# A helical minibinder against an AraC-type sugar-binding domain

The starting design is an 84-residue minibinder that rests its first and third helices on the target. Helix 1 runs along a target loop, while helix 3 reaches across that loop to the neighbouring strands and ends in a short tail. The target is an AraC-type arabinose-binding/dimerisation domain-containing protein from Alphaproteobacteria, possibly just one domain of it.

Target sequence: MSNALRIVRGRFGRVALLDMDRPLVRHAHPHCHVLLKVEGADTQFSVRDRLVPLTDESAVLINAWEPHAYAHDQARPKTVILALYIEPQWLGHFRSNWVASHAPDFFDTNVGSITPDNMVQLVTRPAT

Starting design: SEELRRKVREMKEMALDMPKQAKEMGSDEANDLIAQFEEASRAVDAAEANGGDDEELVRLFERLARIQDEAYWLVIEEFARRNR

In silico complex, binder last:
């Protein structure tokens, strides 16, 4: 059964469910990314030319304007990815003294640990 | 500023890659984006040669970034089409 692309929009930005079977070339954008494996093969992203794994236990975190690529091994099965495109303005709401224009590195690392609590917070966080 | 010039050069170096991928995946819309990139790239070269001010550099950065972002969504749409 194939999955359709799904995009949900809000004040936070966008959430997309992506069924990805081939790599994406290097790019950058103003949104922060949170990338979660939903199902399929373990895979990886390149962030600033460093490989960052995407597994059941780890997420990929990408700051605004950080160059990145989807570095999927096409010999492996496709991976279903939940992609968050988070507006820097919205992140500044939760850190009143942290403005995207003055503090571009919202994430301290490109790898996040996945727990049940983190998953619920990512998909249910209320708009404020 | 020197930092802004560096950012514009970095974006120019990167911003064609996504339109090229969209074209390789069969998007006809990518041709227009490649033409837009070529035009923007020439504008960056002209600004560099003529010492363009920061307002012009910001506009050029945003122009390049927009081309890349439009191409990104063409690629994402093609992924969705192929996986139906």

All structures and effects on binding here are a prediction model's estimates, not measurements. In each round a script mutates the working design, meaning the best one so far. Mutations come in pairs, so an outcome belongs to the pair.

## The two helices on the target's loops and strands

The binder's D17 lies against target V25, and its F61 against target W65. Do D17F and F61Y affect binding?

They seem to: predicted binding weakens greatly, and the starting design stays. The model cannot place the variant reliably. One mutation trades a charge for a bulky ring and the other adds a hydroxyl at a nonpolar contact, but there is no telling which matters.

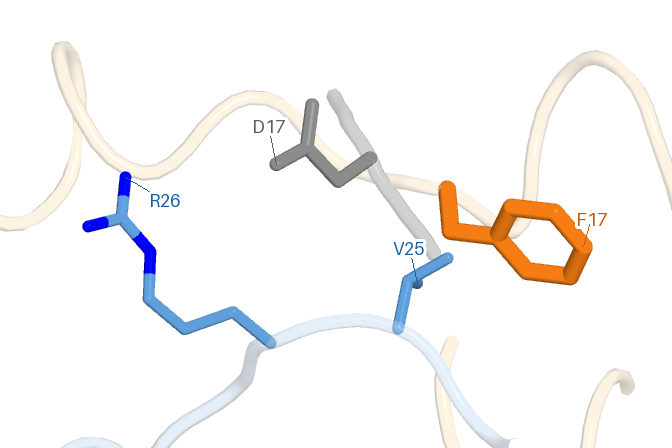
D17F laid onto the earlier pose near target V25 and R26, with the old side chain gray, the new one orange and target residues blue. Dashes in these pictures mark polar contacts in a single prediction; some don't hold up in repeat predictions, and the text doesn't count them.

Binder E13 only grazes target R26, while I76 nestles against target L5 and L18. Which is predicted to bind more strongly, the working design or a variant with E13R and I76F?

The working design, by a wide margin. The variant has no dependable pose. Arginine may be repelled by target R26, and phenylalanine may be too large for the space beside the leucines.

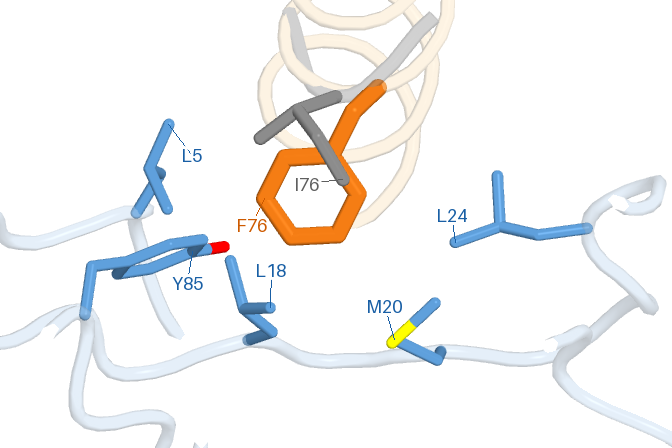
I76F laid onto the earlier pose, with target L5, L18, M20, L24 and Y85.

Binder Q21 hydrogen-bonds to the backbone of target P23 and V25 and leans on L24 and V25. Binder F61 rests on target W65. Do Q21L and F61P reduce affinity?

No, predicted affinity stays about level, and the working design is kept. The variant docks differently, however: L21 brushes target R6, V15, L17 and L82, and P61 makes no lasting contact. Leucine cannot form glutamine's side-chain hydrogen bonds, and proline disturbs helices, so the tie probably reflects another way of binding and says little about tolerance at the original site.

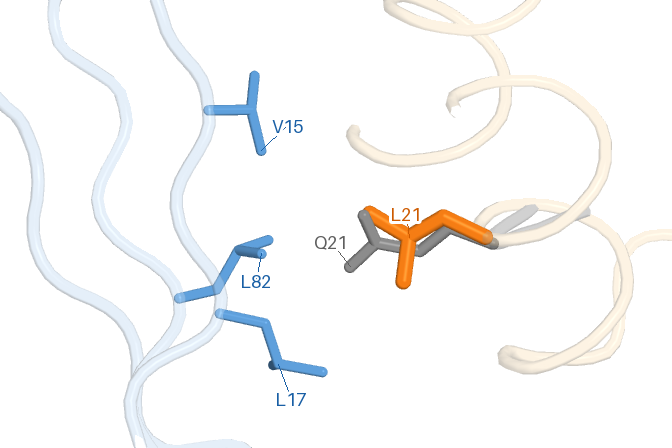
Q21L with the old binder laid onto the variant's pose, near target V15, L17 and L82.

Binder Y72 sits against target H27 and Y85 and hydrogen-bonds to the latter, while V75 touches target L24. What is the verdict on Y72W with V75F?

Unfavorable: predicted binding is much weaker, with no trustworthy pose. Both side chains grow and the tyrosine hydroxyl disappears, which may spoil a close fit.

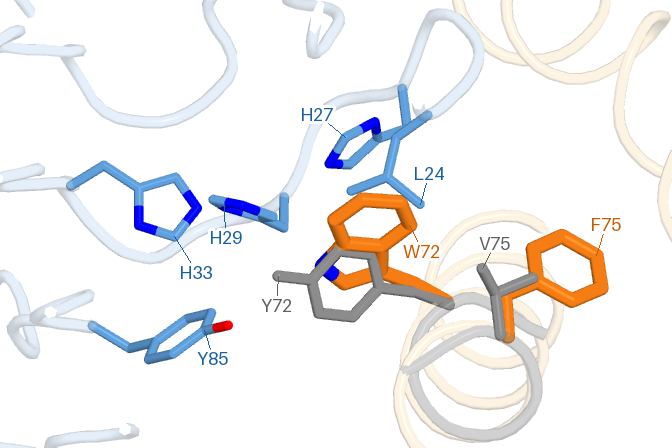
Y72W and V75F laid onto the earlier pose, with target L24, H27, H29, H33 and Y85.

Binder K12 has no regular partner on the target, whereas M14 lies along target R26, H27 and A28. Do K12R and M14N change how the binder binds?

They seem to: predicted binding improves, and this variant becomes the working design. R12 still has no partner, but N14 hydrogen-bonds to target R26. The pose shifts, bringing binder Y72 against target H29, E77 against L5 and F79 against L18, while binder M11 and A65 ease away from target W65. A small polar side chain may suit this loop and let helix 3 settle, although the share due to K12R is unknown.

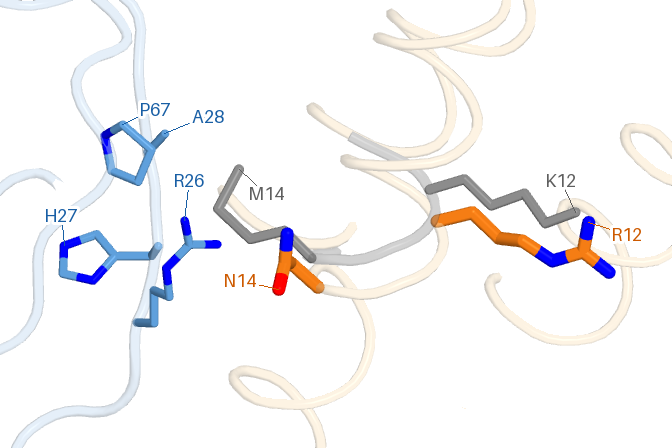
M14N and K12R, with target R26, H27, A28 and P67.

## The end of helix 3 and the tail

Binder F79 now contacts target L18, M20 and R22, and its backbone hydrogen-bonds to target R6 and D19. Binder R81 lies on target L5. How does a variant with F79L and R81Y rank against the working design?

The working design is predicted to bind far more strongly. L79 keeps only target M20 and R22, and Y81 finds no stable partner. As the pose shifts, binder M18 and V75 lose target L24, and Y72 loses H29. Leucine may be too small to fill the space the ring occupied.

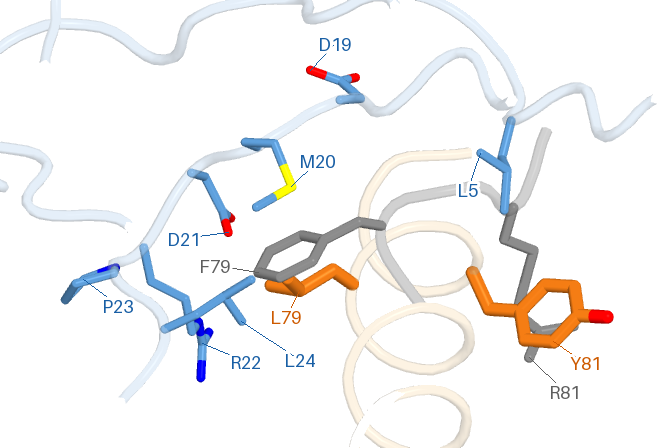
F79L and R81Y, with target L5 and the stretch from D19 to L24.

Binder W73 covers target I7, R14 and Y85. Binder R82 lies along target A4 and R6, with a backbone hydrogen bond to A4. Do W73F and R82G lower affinity?

Yes, predicted affinity drops sharply. F73 holds target R14 and Y85 and meets H31 but loses I7, and G82 merely skims target R6 and D19. The smaller ring covers less surface, and flexible glycine probably loosens the tail's backbone pairing.

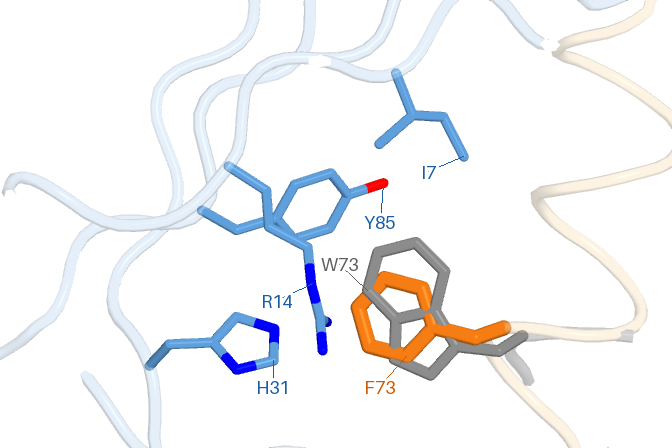
W73F, with target I7, R14, H31 and Y85.

Binder A80 touches target I7 and hydrogen-bonds through its backbone to target R6. What is the verdict on A80L combined with W73T, which replaces the ring over target I7, R14 and Y85?

Strongly unfavorable in the prediction, and no reliable pose emerges. Threonine cannot cover what tryptophan did, and leucine may crowd a spot where the two backbones come close.

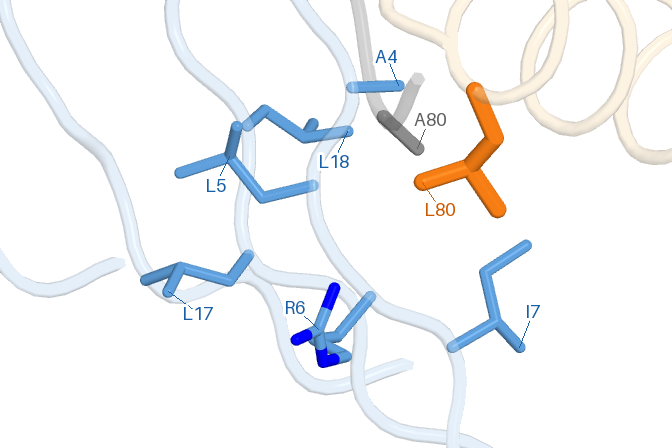
A80L, with target A4, L5, R6, I7, L17 and L18.

Binder I76 now touches target L18, and A80 still sits by target R6 and I7. Do I76F and A80R affect binding?

Apparently so: computed binding is far weaker, and the variant cannot be placed with confidence. Both mutations add bulk, and one puts a positive charge near target R6. I76F has now been in two failing pairs, which casts suspicion on it without isolating it.

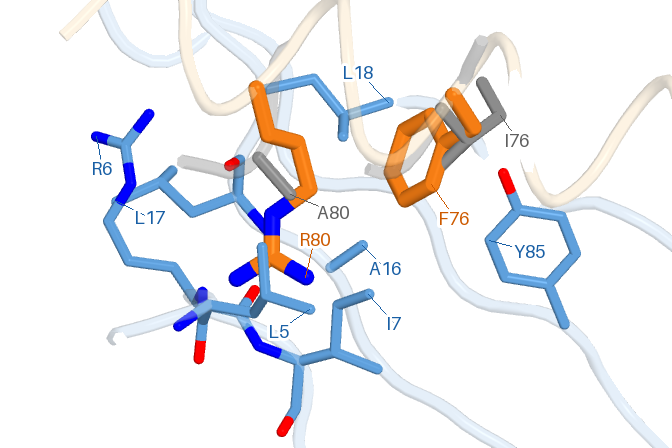
A80R and I76F laid onto the earlier pose, with target L5, R6, I7, L18 and Y85 among the residues drawn.

## Around the target's R22 to H29 loop and its N-terminus

Binder M25 rests on target R22. Binder Y72 contacts target H27, H29 and Y85, with its hydrogen bond to Y85. Which should bind more strongly, the working design or a variant with M25Y and Y72A?

The working design is predicted to be much stronger, and the variant finds no convincing pose. Alanine removes both ring and hydroxyl from a well-connected position, a plausible cause, though the bulkier Y25 may contribute.

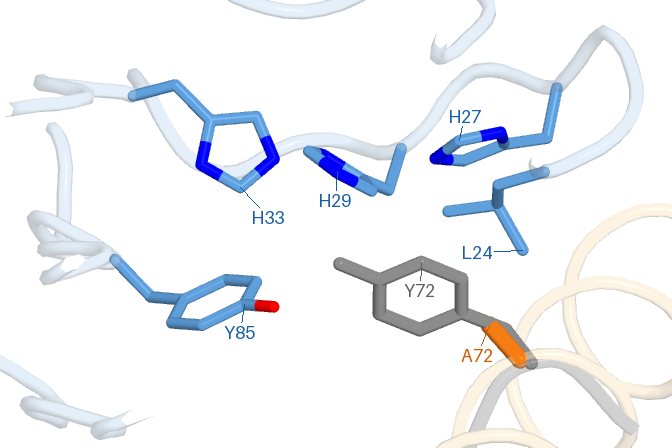
Y72A laid onto the earlier pose, with target L24, H27, H29, H33 and Y85.

Binder E10 just reaches target R26, and Q21 bonds to the backbone of target P23 and V25 while touching L24 and V25. Do E10L and Q21H reduce affinity?

Yes, the model predicts a large loss and leaves the pose uncertain. Leucine removes a negative charge near the arginine, and histidine may not reproduce the reach of glutamine's amide. Neither variant at position 21 clearly keeps the original pose.

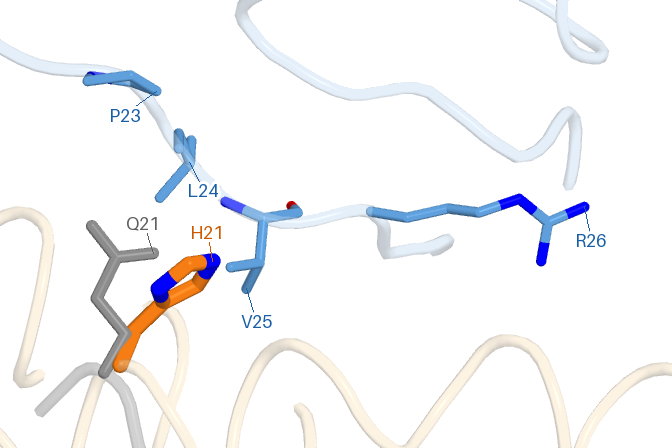
Q21H laid onto the earlier pose, with target P23, L24, V25 and R26.

In the binder's tail, R81 lies on target L5, and R82 pairs its backbone with target A4 while touching A4 and R6. What is the verdict on R81P with R82L?

Unfavorable: far weaker predicted binding. P81 only brushes target A4 and L5, and L82 touches target L5 and R6 without the backbone bond. The pose shifts, gaining contacts with target W65, P67 and P30, but binder M18 loses target V25 and Q21 loses P23 and L24. Proline's rigid backbone may pull the tail out of register.

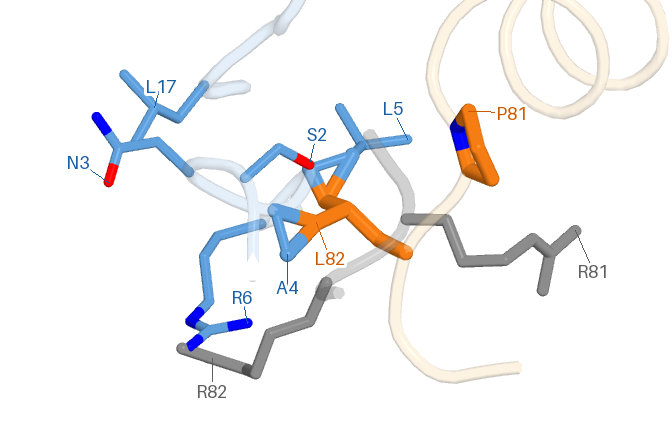
R82L and R81P, with target S2 through R6 and L17.

Binder N14 hydrogen-bonds to target R26, and M18 spans target L24, V25 and H27. Do N14Q and M18T make a difference to binding?

They appear to: predicted binding weakens greatly, with no settled pose. The longer glutamine may misplace the amide, and threonine is probably too short and polar to replace methionine across the loop.

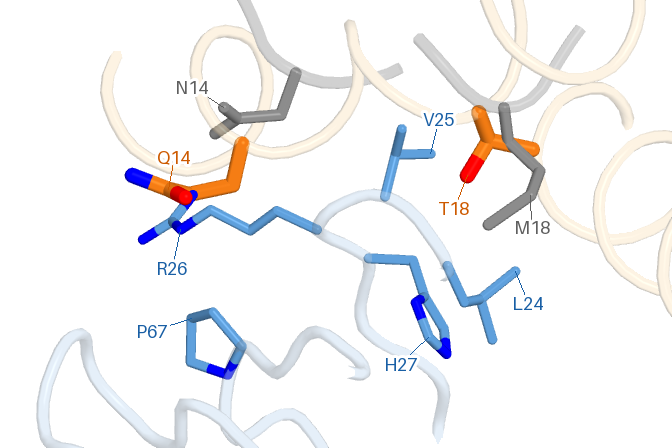
N14Q and M18T laid onto the earlier pose, with target L24 through H27 and P67.

Y72L replaces the binder ring that meets target H27, H29 and Y85, and R82M changes the residue along target A4 and R6. How does this variant rank against the working design?

Far below it in predicted binding, and without a reliable pose. Tryptophan, alanine and leucine at 72 have each been part of a large loss. This suggests that tyrosine's shape and its bond to target Y85 matter, though each came with a second mutation.

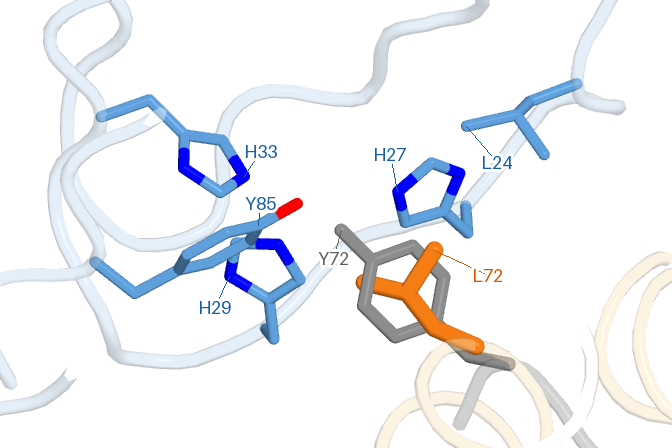
Y72L, with target L24, H27, H29, H33 and Y85.

## The target's W65 and the rim of the site

Binder M11 makes only slight contact with target W65, while A80 sits against target I7 and bonds to R6. Do M11W and A80E cost affinity?

Yes, a great deal by the prediction, and the variant's position is unresolved. Leucine, arginine and glutamate at 80 all appear in failing pairs despite their different charges, so size is a likelier problem there than charge. The effect of W11 cannot be separated.

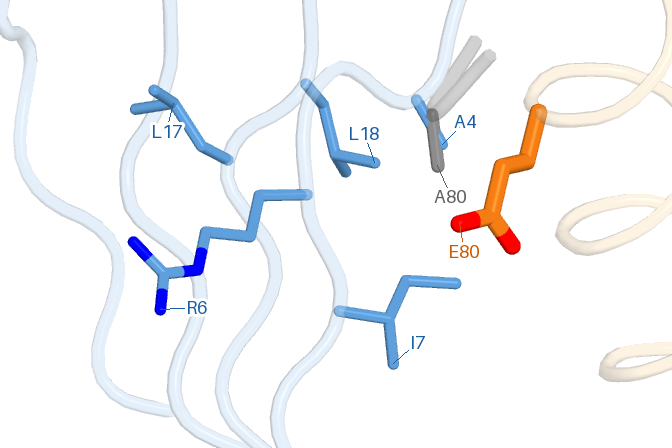
A80E, with target A4, R6, I7, L17 and L18.

Binder N14 bonds to target R26, and A65 is at the edge of contact with target W65. What is the verdict on N14D with A65I?

Unfavorable: predicted binding is weaker, though less drastically than in most rounds. D14 bonds to target R26 through its backbone, and I65 now presses on target W65. Binder F79 gains target L24, but F61 loses W65 and R82 loses its packing against A4. Isoleucine may simply displace the neighbouring phenylalanine, and aspartate shows no salt bridge to compensate.

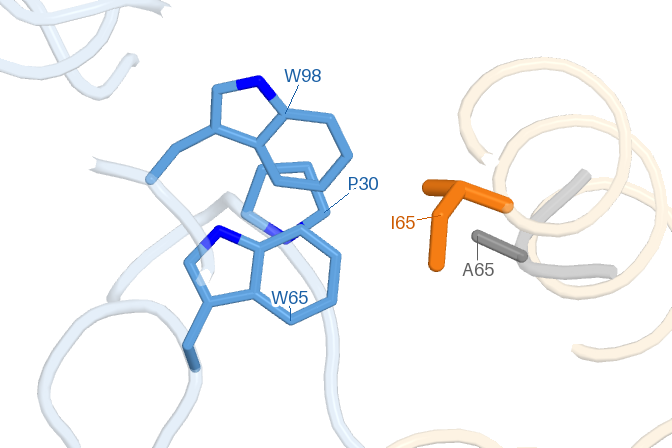
A65I, with target P30, W65 and W98.

Binder W73 covers target I7, R14 and Y85, while F79 contacts target L18, M20 and R22 and bonds through its backbone to R6 and D19. Do W73Q and F79W affect binding?

It seems so: modelled binding is much weaker, and no pose is well supported. Glutamine, like the other replacements at 73, offers less surface than tryptophan. Position 79 has now fared badly with both a smaller and a larger side chain, hinting at a site sized for phenylalanine.

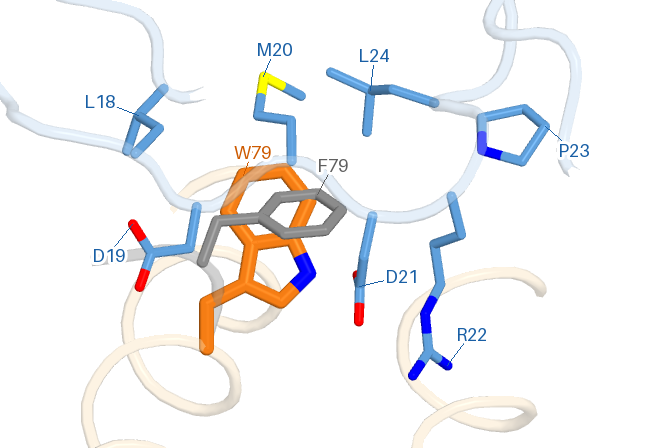
F79W laid onto the earlier pose, with target L18 through L24.

Binder V75 touches target L24, and R81 touches target L5. Which is predicted to bind more strongly, the working design or a variant with V75L and R81W?

The working design, by far. L75 still meets target L24, while W81 moves to target L17, D19 and V80 and pairs its backbone with L17. Binder D69 gains a salt bridge to target R14, and M11 regains W65. However, binder A80 loses its backbone pairing with target R6, M18 loses L24 and Q68 loses its packing on H27. The new contacts apparently do not repay those losses.

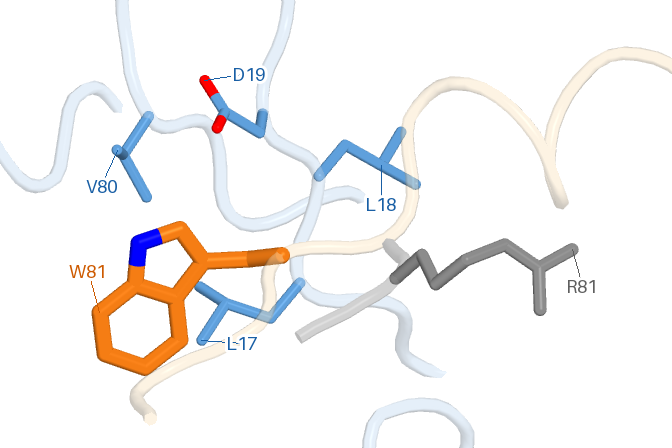
R81W with the old binder laid onto the variant's pose, near target L17, L18, D19 and V80.

Binder P19, in helix 1, makes no consistent target contact, and R82 lies along target A4 and R6 with a backbone bond to A4. Do P19V and R82L reduce affinity?

No, predicted affinity rises greatly, and this variant becomes the working design. V19 also stays clear of the target, and L82 keeps the arginine's contacts. Binder E10 gains a salt bridge with target R26 and F79 reaches target L24, while Q21 stops packing against V25.

The mutated residues' own contacts do not explain the gain. Removing proline may steady helix 1, and leucine avoids a positive charge beside target R6. Since R82L also appeared in a large loss alongside R81P, any benefit from it depends on context.

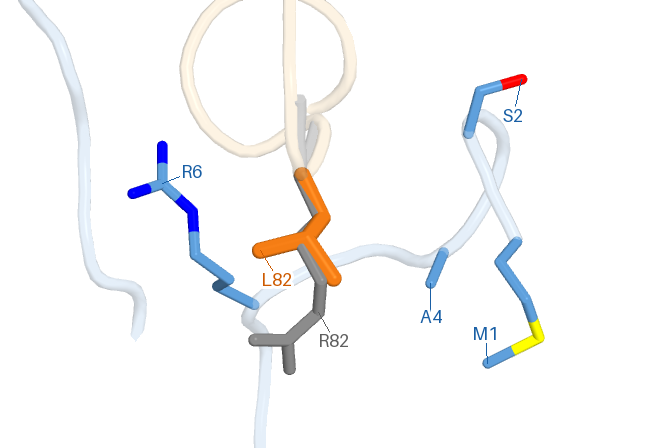
R82L, with target M1, S2, A4 and R6.

## The interface as a whole

The best design carries K12R, M14N, P19V and R82L. It is predicted to bind far better than the start, and its interface is modelled with confidence.

Final design: SEELRRKVREMRENALDMVKQAKEMGSDEANDLIAQFEEASRAVDAAEANGGDDEELVRLFERLARIQDEAYWLVIEEFARLNR

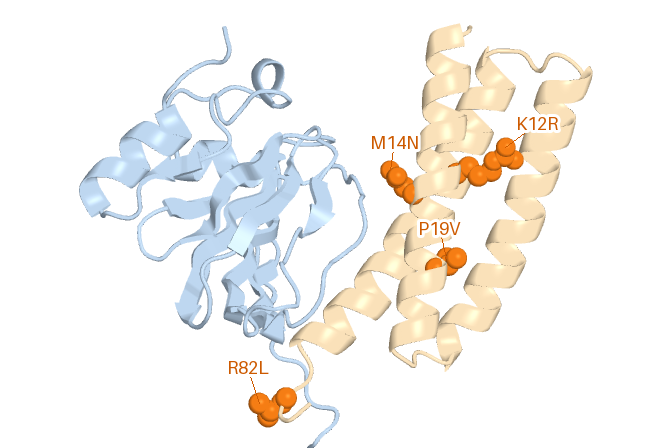
The final complex, with the target pale blue, the binder pale orange and side chains that differ from the start as orange spheres.

What does this target want from a binder? The predictions favor closely fitted side chains on helix 3: tyrosine at 72 against target H27, H29 and Y85, tryptophan at 73 over target R14 and Y85, and phenylalanine at 79 among target L18, M20, R22 and L24. They favor modest nonpolar residues between these, V75 and I76, and a small alanine at 80. The binder's backbone at 79, 80 and 82 should stay free to pair with target D19, R6 and A4, with arginine at 81 on target L5 and leucine well accommodated at 82.

On helix 1, they favor glutamate at 10 for target R26, asparagine at 14, methionine at 18 across target L24, V25 and H27, and glutamine at 21 to bond with the loop's backbone. Valine at 19, in place of proline, accompanies the largest predicted gain.

The predictions argue against resizing the aromatic anchors, adding bulk at 75, 76 or 80, putting proline or a large ring at 81, and using glycine at 82. Extra contact with target W65 never accompanies an improvement. Because every mutation has a partner, these preferences are inferences from pairs, firmest where several substitutions agree.